# Nanobody swaps against Dyadobacter ParE

The surface that this nanobody covered on ParE, a plasmid stabilization system protein from Dyadobacter, was mostly helical, with a short stretch of strand alongside. Acidic side chains lay there among aliphatic residues and tyrosines. All structures and binding effects described here were computed, not measured.

Target sequence: MEVEIRPVVVSDLAIESLENIYTYGLETFSYASATLFIEELYVRINQLSVEYFHHPICRFVPTKTGIYRNLQHGKYLVVYRVKPERVEVLNIIHSSRSPSKIKATRKIKI

Starting nanobody: QVQLVESGGGLVQAGGSLRLSCAASGSISNIFFTGWYRQAPGKQRELVAAITRRGRIVYADSVKGRFTLSRDNAKNTVYLQMNSLKPEDTAVYYCNVLGGITYWGQGTQVTVSS

Predicted structure:
């Protein structure tokens, strides 16, 4: 059964997070490791166009419809929202961050 | 909608210089980074240089000190100045934008002869 393709859009806040993650990786590890990590993360984000139901419902943003989901990549949690017309990546948060920070992604507008 | 157009590739002698340009057909607002990848025959595509939204510039070790990336936001254009070119720099160079949406250019051939 083919899955409906839904375009993936990345929020401004998630872009800011990506820049912070990349900067941290460059300063802490190496150019090669940091670049590979971001490249692999972007591949997985773009794959959400068909894989949007393949990842768990986000337990920190419970809704009756279960539209908030999360993809784990390394120690980071990609929080996204599934809409009929598109997949919206809301933020990318270190998995050690407080639940209140993750819950706040519900208010992100794209 | 938005297209990336590369220019400036060509054939050059070792030790020479080339300047690549990547112009966007319109403004792209939600950018993570803009940069250049290259792919030589039989090799995997590799990041050469990139600039982030906040202006951090990164270079592959193999090009540091020889290549300079710059950005002209008014023209929606990113430049790669390539100096002291070596035969191993021979590749197809691709412009890339990662952001709210991902964009790739068609590629431009750079050939460095000895």
């Amino acid at each position: 059964m083919e899955v409906e393709i839904r375009p993936v859009v990345v929020s401004d806040l998630a872009i800011e997070s990506l820049e912070n993650i990349y900067t941290y990786g460059l300063e802490t590890f190496s150019y090669a490791s940091a670049t590979l990590f971001i490249e692999e993360l972007y591949v997985r984000i773009n794959q959400l166009s068909v894989e949007y139901f393949h990842h768990p419902i986000c337990r920190f943003v419970p809704t009756k419809t279960g539209i908030y989901r999360n993809l784990q990549h390394g120690k980071y949690l990609v929080v996204y929202r599934v809409k009929p017309e598109r997949v919206e990546v809301l933020n990318i948060i270190h998995s050690s961050r407080s639940p209140s920070k993750i819950k706040a992604t519900r208010k992100i507008k794209i | 909608q938005v297209q990336l157009v590369e220019s400036g590739g060509g054939l050059v002698q070792a030790g020479g210089s080339l300047r690549l340009s990547c112009a966007a057909s319109g403004s792209i607002s939600n950018i993570f980074f803009t940069g250049w990848y290259r792919q030589a025959p039989g090799k995997q595509r590799e990041l050469v240089a990139a600039i982030t939204r906040r202006g951090r510039i990164v270079y592959a070790d193999s090009v540091k000190g020889r290549f300079t990336l710059s950005r002209d936001n008014a023209k929606n254009t990113v430049y790669l100045q390539m100096n002291s070119l070596k035969p191993e720099d021979t590749a197809v160079y691709y412009c890339n934008v990662l952001g709210g949406i991902t964009y790739w250019g068609q590629g431009t051939q750079v050939t460095v002869s000895s």

Residues are numbered sequentially along each chain, without an antibody scheme, and every swap is in the binder.

In the starting model, F32 of the binder's CDR1 nestled among target I15, L18, E19, Y22, I38 and Y42. The CDR2 arginines R53, R54 and R56 paired with target acids, while CDR3 met target V10 and Y42. The binder's framework reached target Y31, T35 and E39.

## 1. L98I

The predicted effect of L98I on target engagement was a large drop from the starting design. In CDR3, L98 had rested against target Y42, whereas the mutant could not be placed reliably on the target. Isoleucine is just as hydrophobic but branches nearer the backbone, so shape probably mattered.

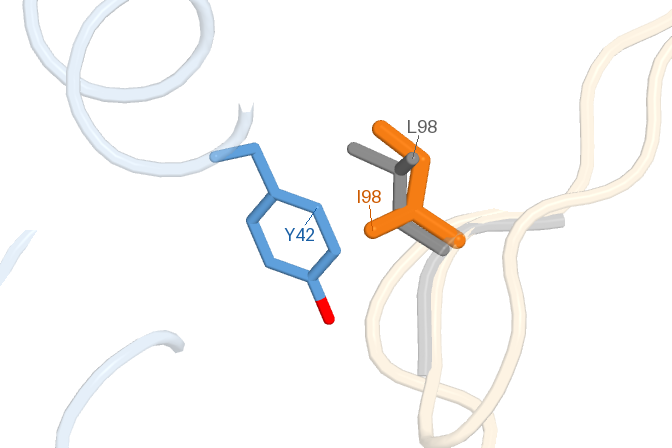
L98I beside target Y42, with the old side chain gray, the new one orange and target residues blue. Here and below, any dashes link polar atoms that lie close in one sampled model; the text counts only contacts that most of the models share.

## 2. F33L/R54G/R56N

The F33L/R54G/R56N mutant lost predicted affinity. Binder R54 had formed salt bridges to target E16 and E19 and a hydrogen bond to N20, and R56 had paired with target E27. Neither replacement kept a lasting contact, while position 33 in CDR1 traded a faint touch on target I38 for one on Y22. Binder R53 picked up target E19, but removing positive charge from an acidic surface plausibly cost more.

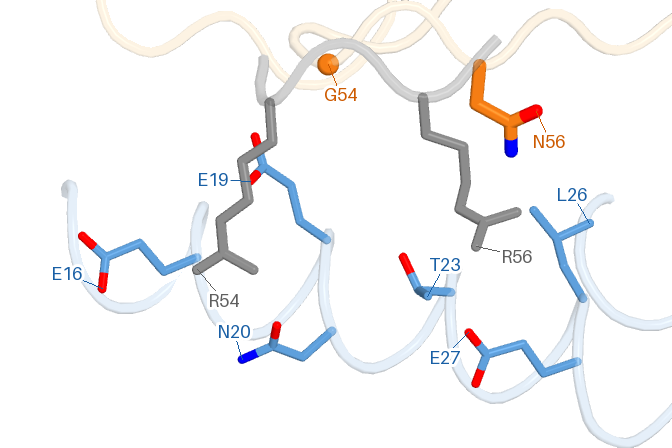
R54G and R56N near target E16, E19, N20 and E27.

## 3. N30Y/R53H/G100I

According to the prediction, N30Y/R53H/G100I bound far worse than the starting design. Binder N30 and G100 had both hydrogen-bonded to the backbone of target V10, and R53 had paired with target D12. No dependable binding mode emerged, so the damage could not be divided among the swaps.

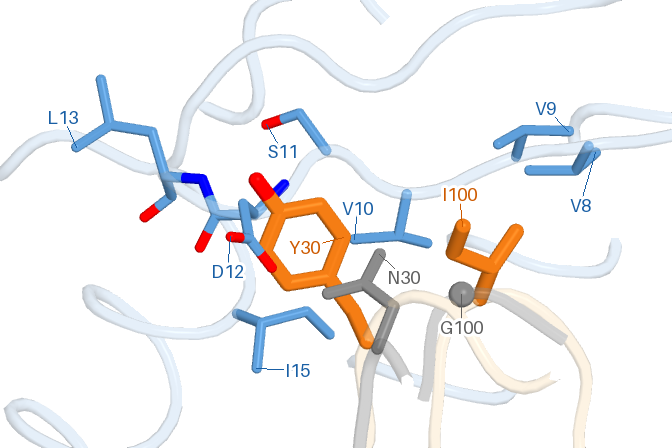
N30Y and G100I laid onto the earlier pose, near target V10, D12 and I15.

## 4. R53E/R54I/Y59R

With the starting design as the baseline, R53E/R54I/Y59R sharply lowered predicted affinity. The arginines had engaged target D12, E16 and E19, while CDR2's Y59 only grazed target Y31. The mutant's position was unresolved, though putting an acid and a hydrophobe against that negative patch offered a likely explanation.

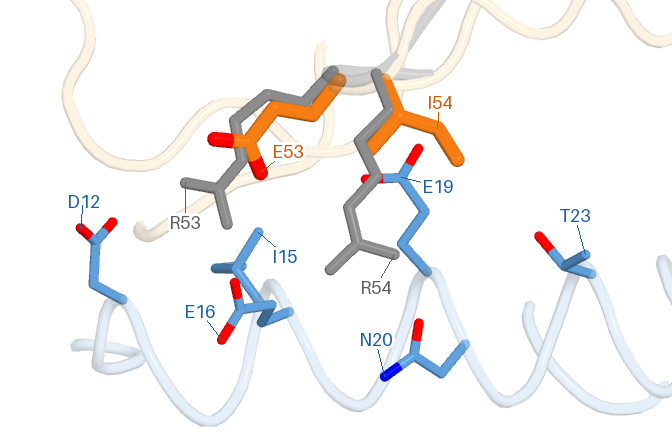
R53E and R54I superimposed on the earlier pose, near target D12, E16 and E19.

## 5. N30Y

With N30Y alone, the complex was predicted to form far less readily. Binder N30 had lain against target D12 and bonded to the backbone of V10, and the bulky tyrosine probably could not fit there. The model found no trustworthy arrangement, so this swap could by itself have accounted for mutant 3.

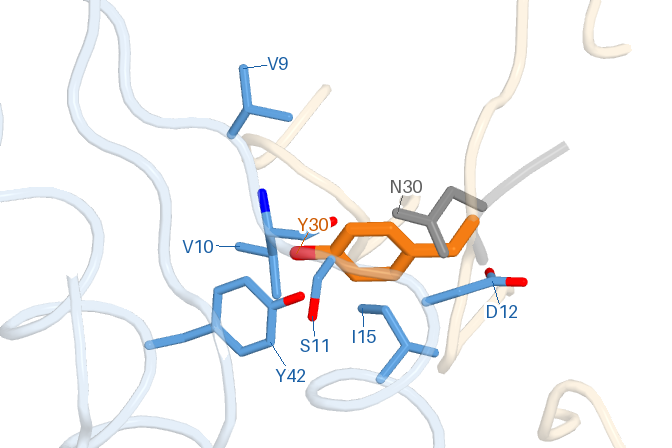
N30Y laid onto the earlier pose, near target V10, S11 and D12.

## 6. R53P

The computed effect of R53P on engagement was a steep decline. Binder R53 had combined a salt bridge to target D12 with packing against I15, and the mutant had no clear docking position. Proline lacks both the charge and the reach, and may also have distorted CDR2.

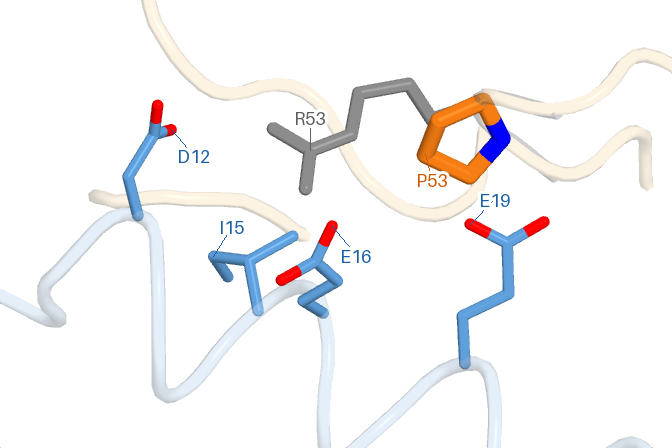
R53P overlaid on the earlier pose, near target D12, I15 and E19.

## 7. G99Y

The G99Y mutant lost much of its predicted affinity. Binder G99 had hydrogen-bonded through its backbone to target Y42, but the mutant could not be positioned with any certainty. A large ring may have crowded this close approach of CDR3.

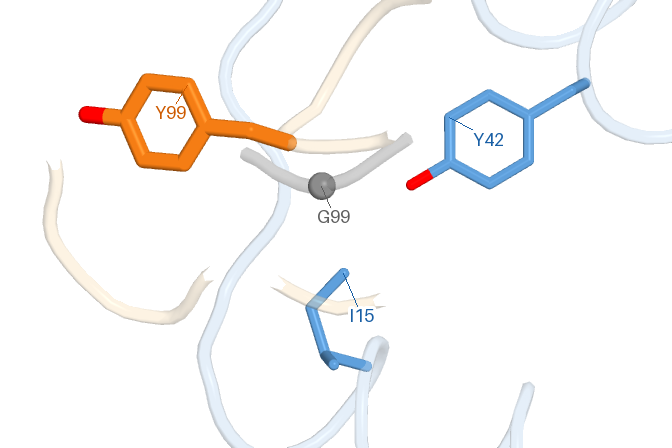
G99Y superimposed on the earlier pose, near target I15 and Y42.

## 8. L98Y

L98Y was predicted to bind far worse than the starting design. The leucine's contact with target Y42 gave way to an uncertain complex. Since isoleucine had also fared badly, the site seemed to need leucine's particular shape.

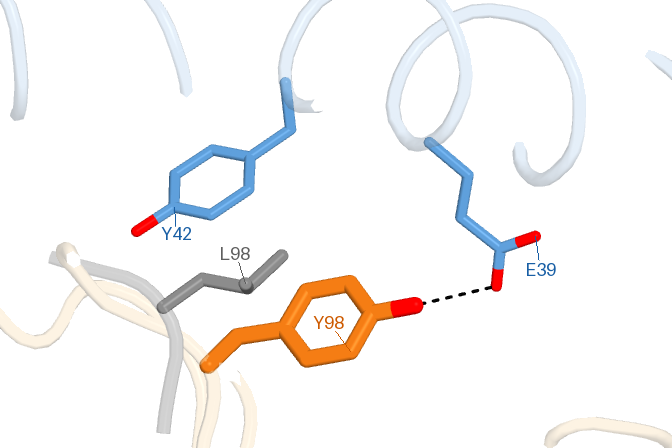
L98Y beside target E39 and Y42.

## 9. N30D/I31G/R56L

Against the starting design, N30D/I31G/R56L raised predicted affinity and became the best design so far. Binder D30 gave up the asparagine's contacts with target V10 and D12 and only brushed I15, as position 31 did before and after. Binder L56 exchanged the salt bridge to target E27 for glancing contacts with E19, T23 and L26.

The binder also lost the R54 salt bridge to target E19 and the G100 bond to target V10. These mostly subtractive changes did not explain the gain, and no single swap could be credited.

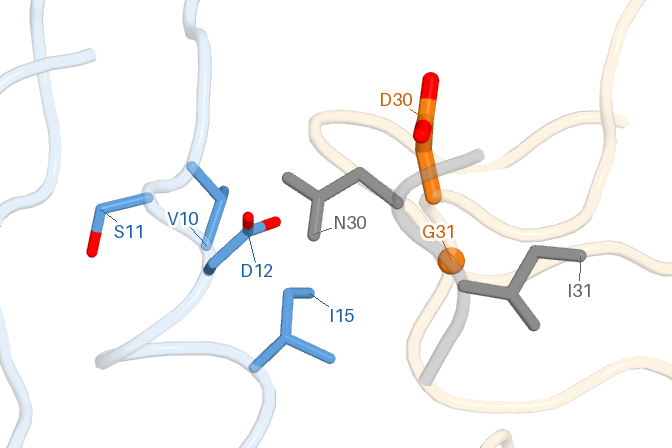
N30D and I31G near target V10, D12 and I15.

## 10. F32T/Y59L/L98F

After F32T/Y59L/L98F, the modelled complex formed far less readily than with the best design so far. Binder F32 had filled the hydrophobic patch around target I15, L18 and Y22, L98 had met target Y42, and Y59 had skimmed target Y31. No credible binding mode remained. Threonine was probably too small for the patch, but position 98 had already proved sensitive.

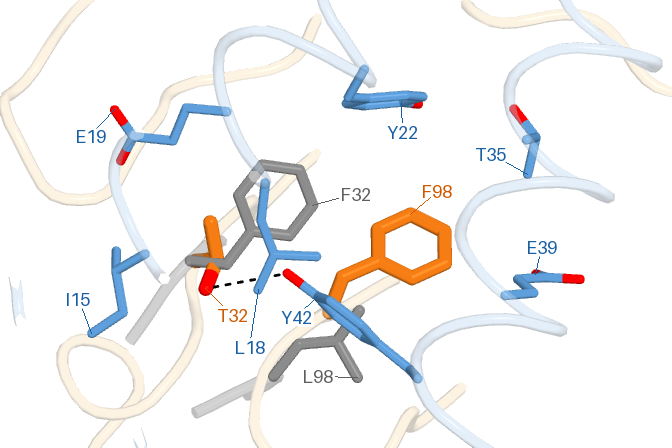
F32T and L98F near target I15, L18, Y22 and Y42.

## 11. F33M

The predicted effect of F33M on engagement was an improvement, and the swap was carried forward. Binder F33 had scarcely reached target I38, whereas M33 settled against target Y22. The flexible methionine may have fitted that ring better, even though binder F32 lost its contact with target Y42.

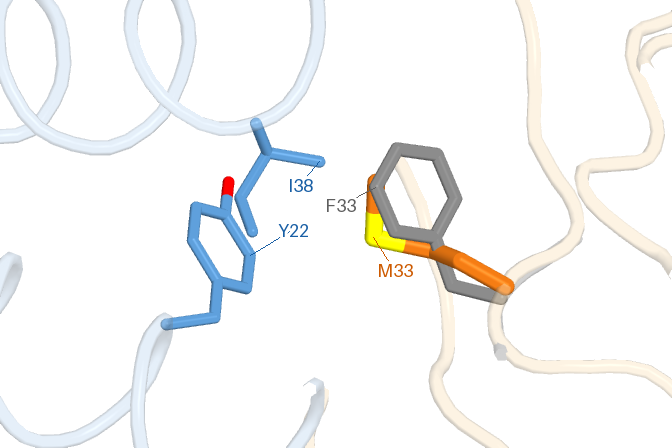
F33M near target Y22 and I38.

## 12. R53P/G99A/G100R

The R53P/G99A/G100R mutant suffered a large loss of predicted affinity and could not be docked convincingly. Binder R53 had paired with target D12, G99 had bonded to target Y42, and G100 had lain loosely by the target strand and N46. R53P had been damaging alone, so little could be learned about the glycine swaps.

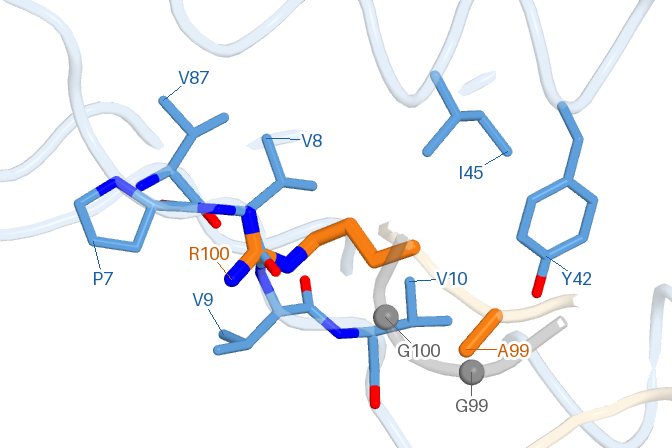
G99A and G100R laid onto the earlier pose, near target V8, V10 and Y42.

## 13. G31I

According to the prediction, G31I bound better than the best design so far, and the restored isoleucine was kept. Either residue made only marginal contact with target I15, so the benefit was probably indirect, perhaps from a steadier CDR1.

Binder D30 now lay against target V10 and bonded to its backbone, and binder F32 regained target Y42. In CDR3, G99 shifted its backbone bond from target Y42 to N46, while I101 loosened from target V8 and N46.

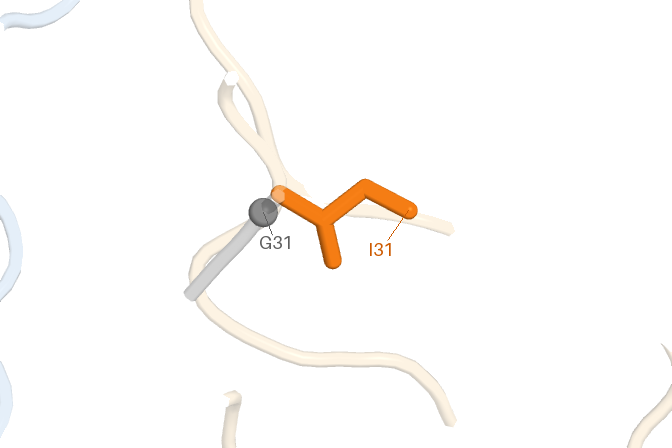
G31I, with no target residue close enough to be drawn.

## 14. G100N

Relative to the best design so far, G100N greatly lowered predicted affinity. Binder G100 had bonded through its backbone to target N46. The asparagine instead bonded to the backbone of target V8 and pressed against V10, while binder D30 lost its hold on V10. The added side chain seemed to displace a more useful contact.

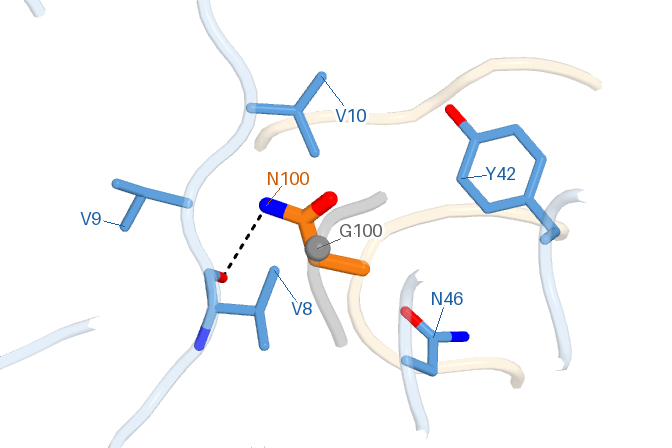
G100N near target V8, V10 and N46.

## 15. D30E/R54K/Y59G

With D30E/R54K/Y59G, the complex was predicted to form less readily. Binder E30 lost target V10, leaned on I15 and brought its charge close to target D12, a likely repulsion. Binder K54 kept the backbone bond and packing with target E19, but not the arginine's salt bridge to it or its bond to N20. Position 59 still only grazed target Y31, and neighbouring A60 lost its contact there. Any of these changes could have contributed.

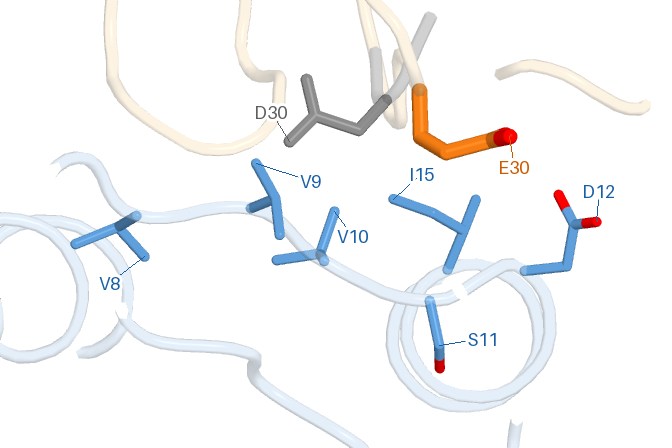
D30E near target V10, D12 and I15.

## 16. M33F/V58M/I101L

The computed effect of M33F/V58M/I101L on engagement was a large reduction. In CDR2, V58 had touched both target Y22 and Y31, but M58 kept only Y31. Binder L101 stayed peripheral, near target N46, and binder D30 left target V10 and came close to the like-charged D12. Binder F33 met target Y22 just as M33 had, so that contact alone did not explain methionine's earlier advantage.

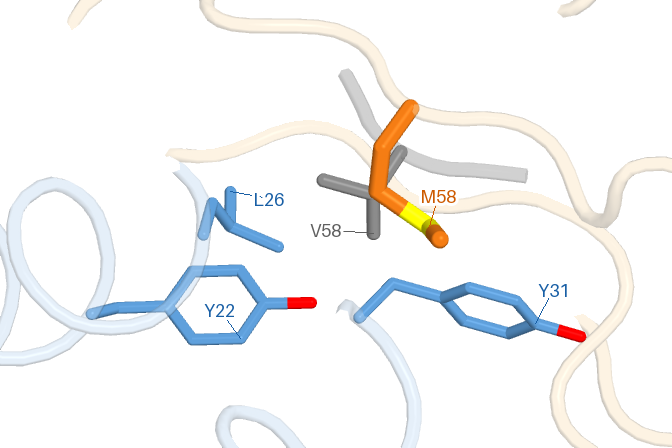
V58M near target Y22, L26 and Y31.

## 17. D30N/R54H/G99S

The D30N/R54H/G99S mutant kept about the same predicted affinity and was not carried forward. Binder N30 preserved the bond to the backbone of target V10. Binder H54 stayed against target E19, with a hydrogen bond replacing the salt bridge, but lost N20. Binder S99 bonded through its backbone to target Y42 rather than N46. Similar contacts apparently sufficed, although opposing effects could have cancelled.

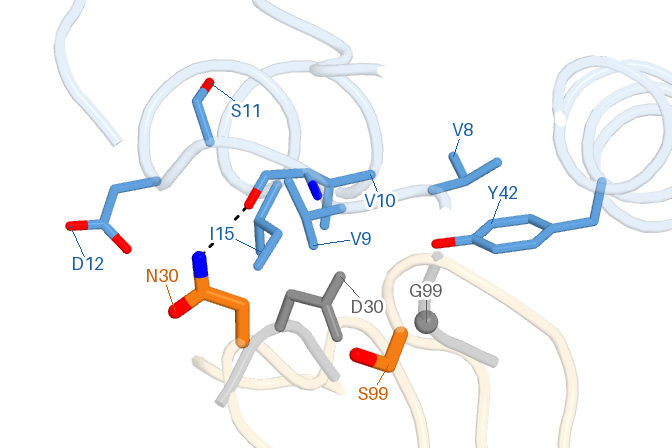
D30N and G99S near target V10, I15 and Y42.

## 18. G99R

G99R was predicted to bind far worse than the best design so far. Binder G99 had bonded through its backbone to target N46, and the mutant yielded no reliable placement. With tyrosine also harmful and serine tolerated alongside other swaps, space here appeared limited.

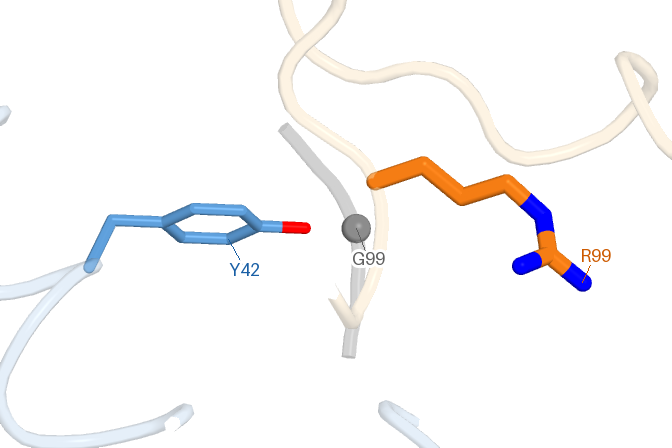
G99R beside target Y42.

## What the predictions favored

The best design overall was mutant 13, which differed from the start by N30D/F33M/R56L and was predicted to bind far better, with a confidently modelled interface.

Final nanobody: QVQLVESGGGLVQAGGSLRLSCAASGSISDIFMTGWYRQAPGKQRELVAAITRRGLIVYADSVKGRFTLSRDNAKNTVYLQMNSLKPEDTAVYYCNVLGGITYWGQGTQVTVSS

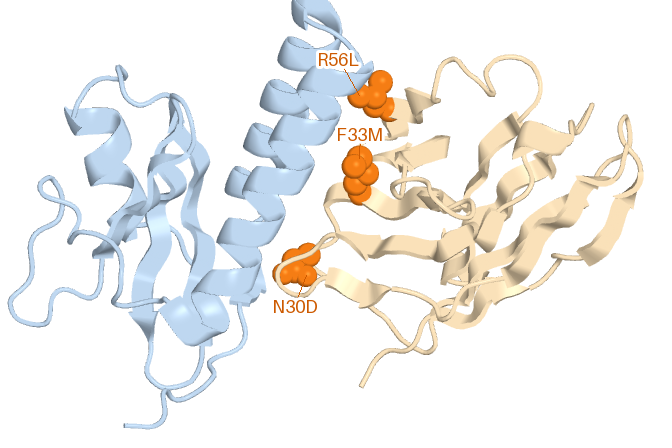
The final complex, with the target pale blue, the binder pale orange and side chains that differ from the start as orange spheres.

On the target's hydrophobic face, the predictions favored binder M33 against Y22 and L98 against Y42, with isoleucine preferred to glycine at binder position 31. Binder F32 filled the central patch and V58 spanned target Y22 and Y31, though neither was tested alone. The framework's Y37, L47 and A60 held target E39, T35 and Y31 and were never varied.

At the acidic patch, the favored binder had R53 facing target D12 and a hydrogen-bonding side chain, arginine or possibly histidine, at position 54 facing target E19. The salt bridge to target E27 appeared dispensable. Near the strand, it had a short aspartate or asparagine at position 30 to reach the backbone of target V10, and glycines at 99 and 100 bonding to target N46, with serine apparently acceptable at 99.

The predictions argued against bulk at binder positions 30 and 99, proline at 53, and replacing L98 or G100. Less directly, they also disfavored bringing an acidic side chain close to target D12.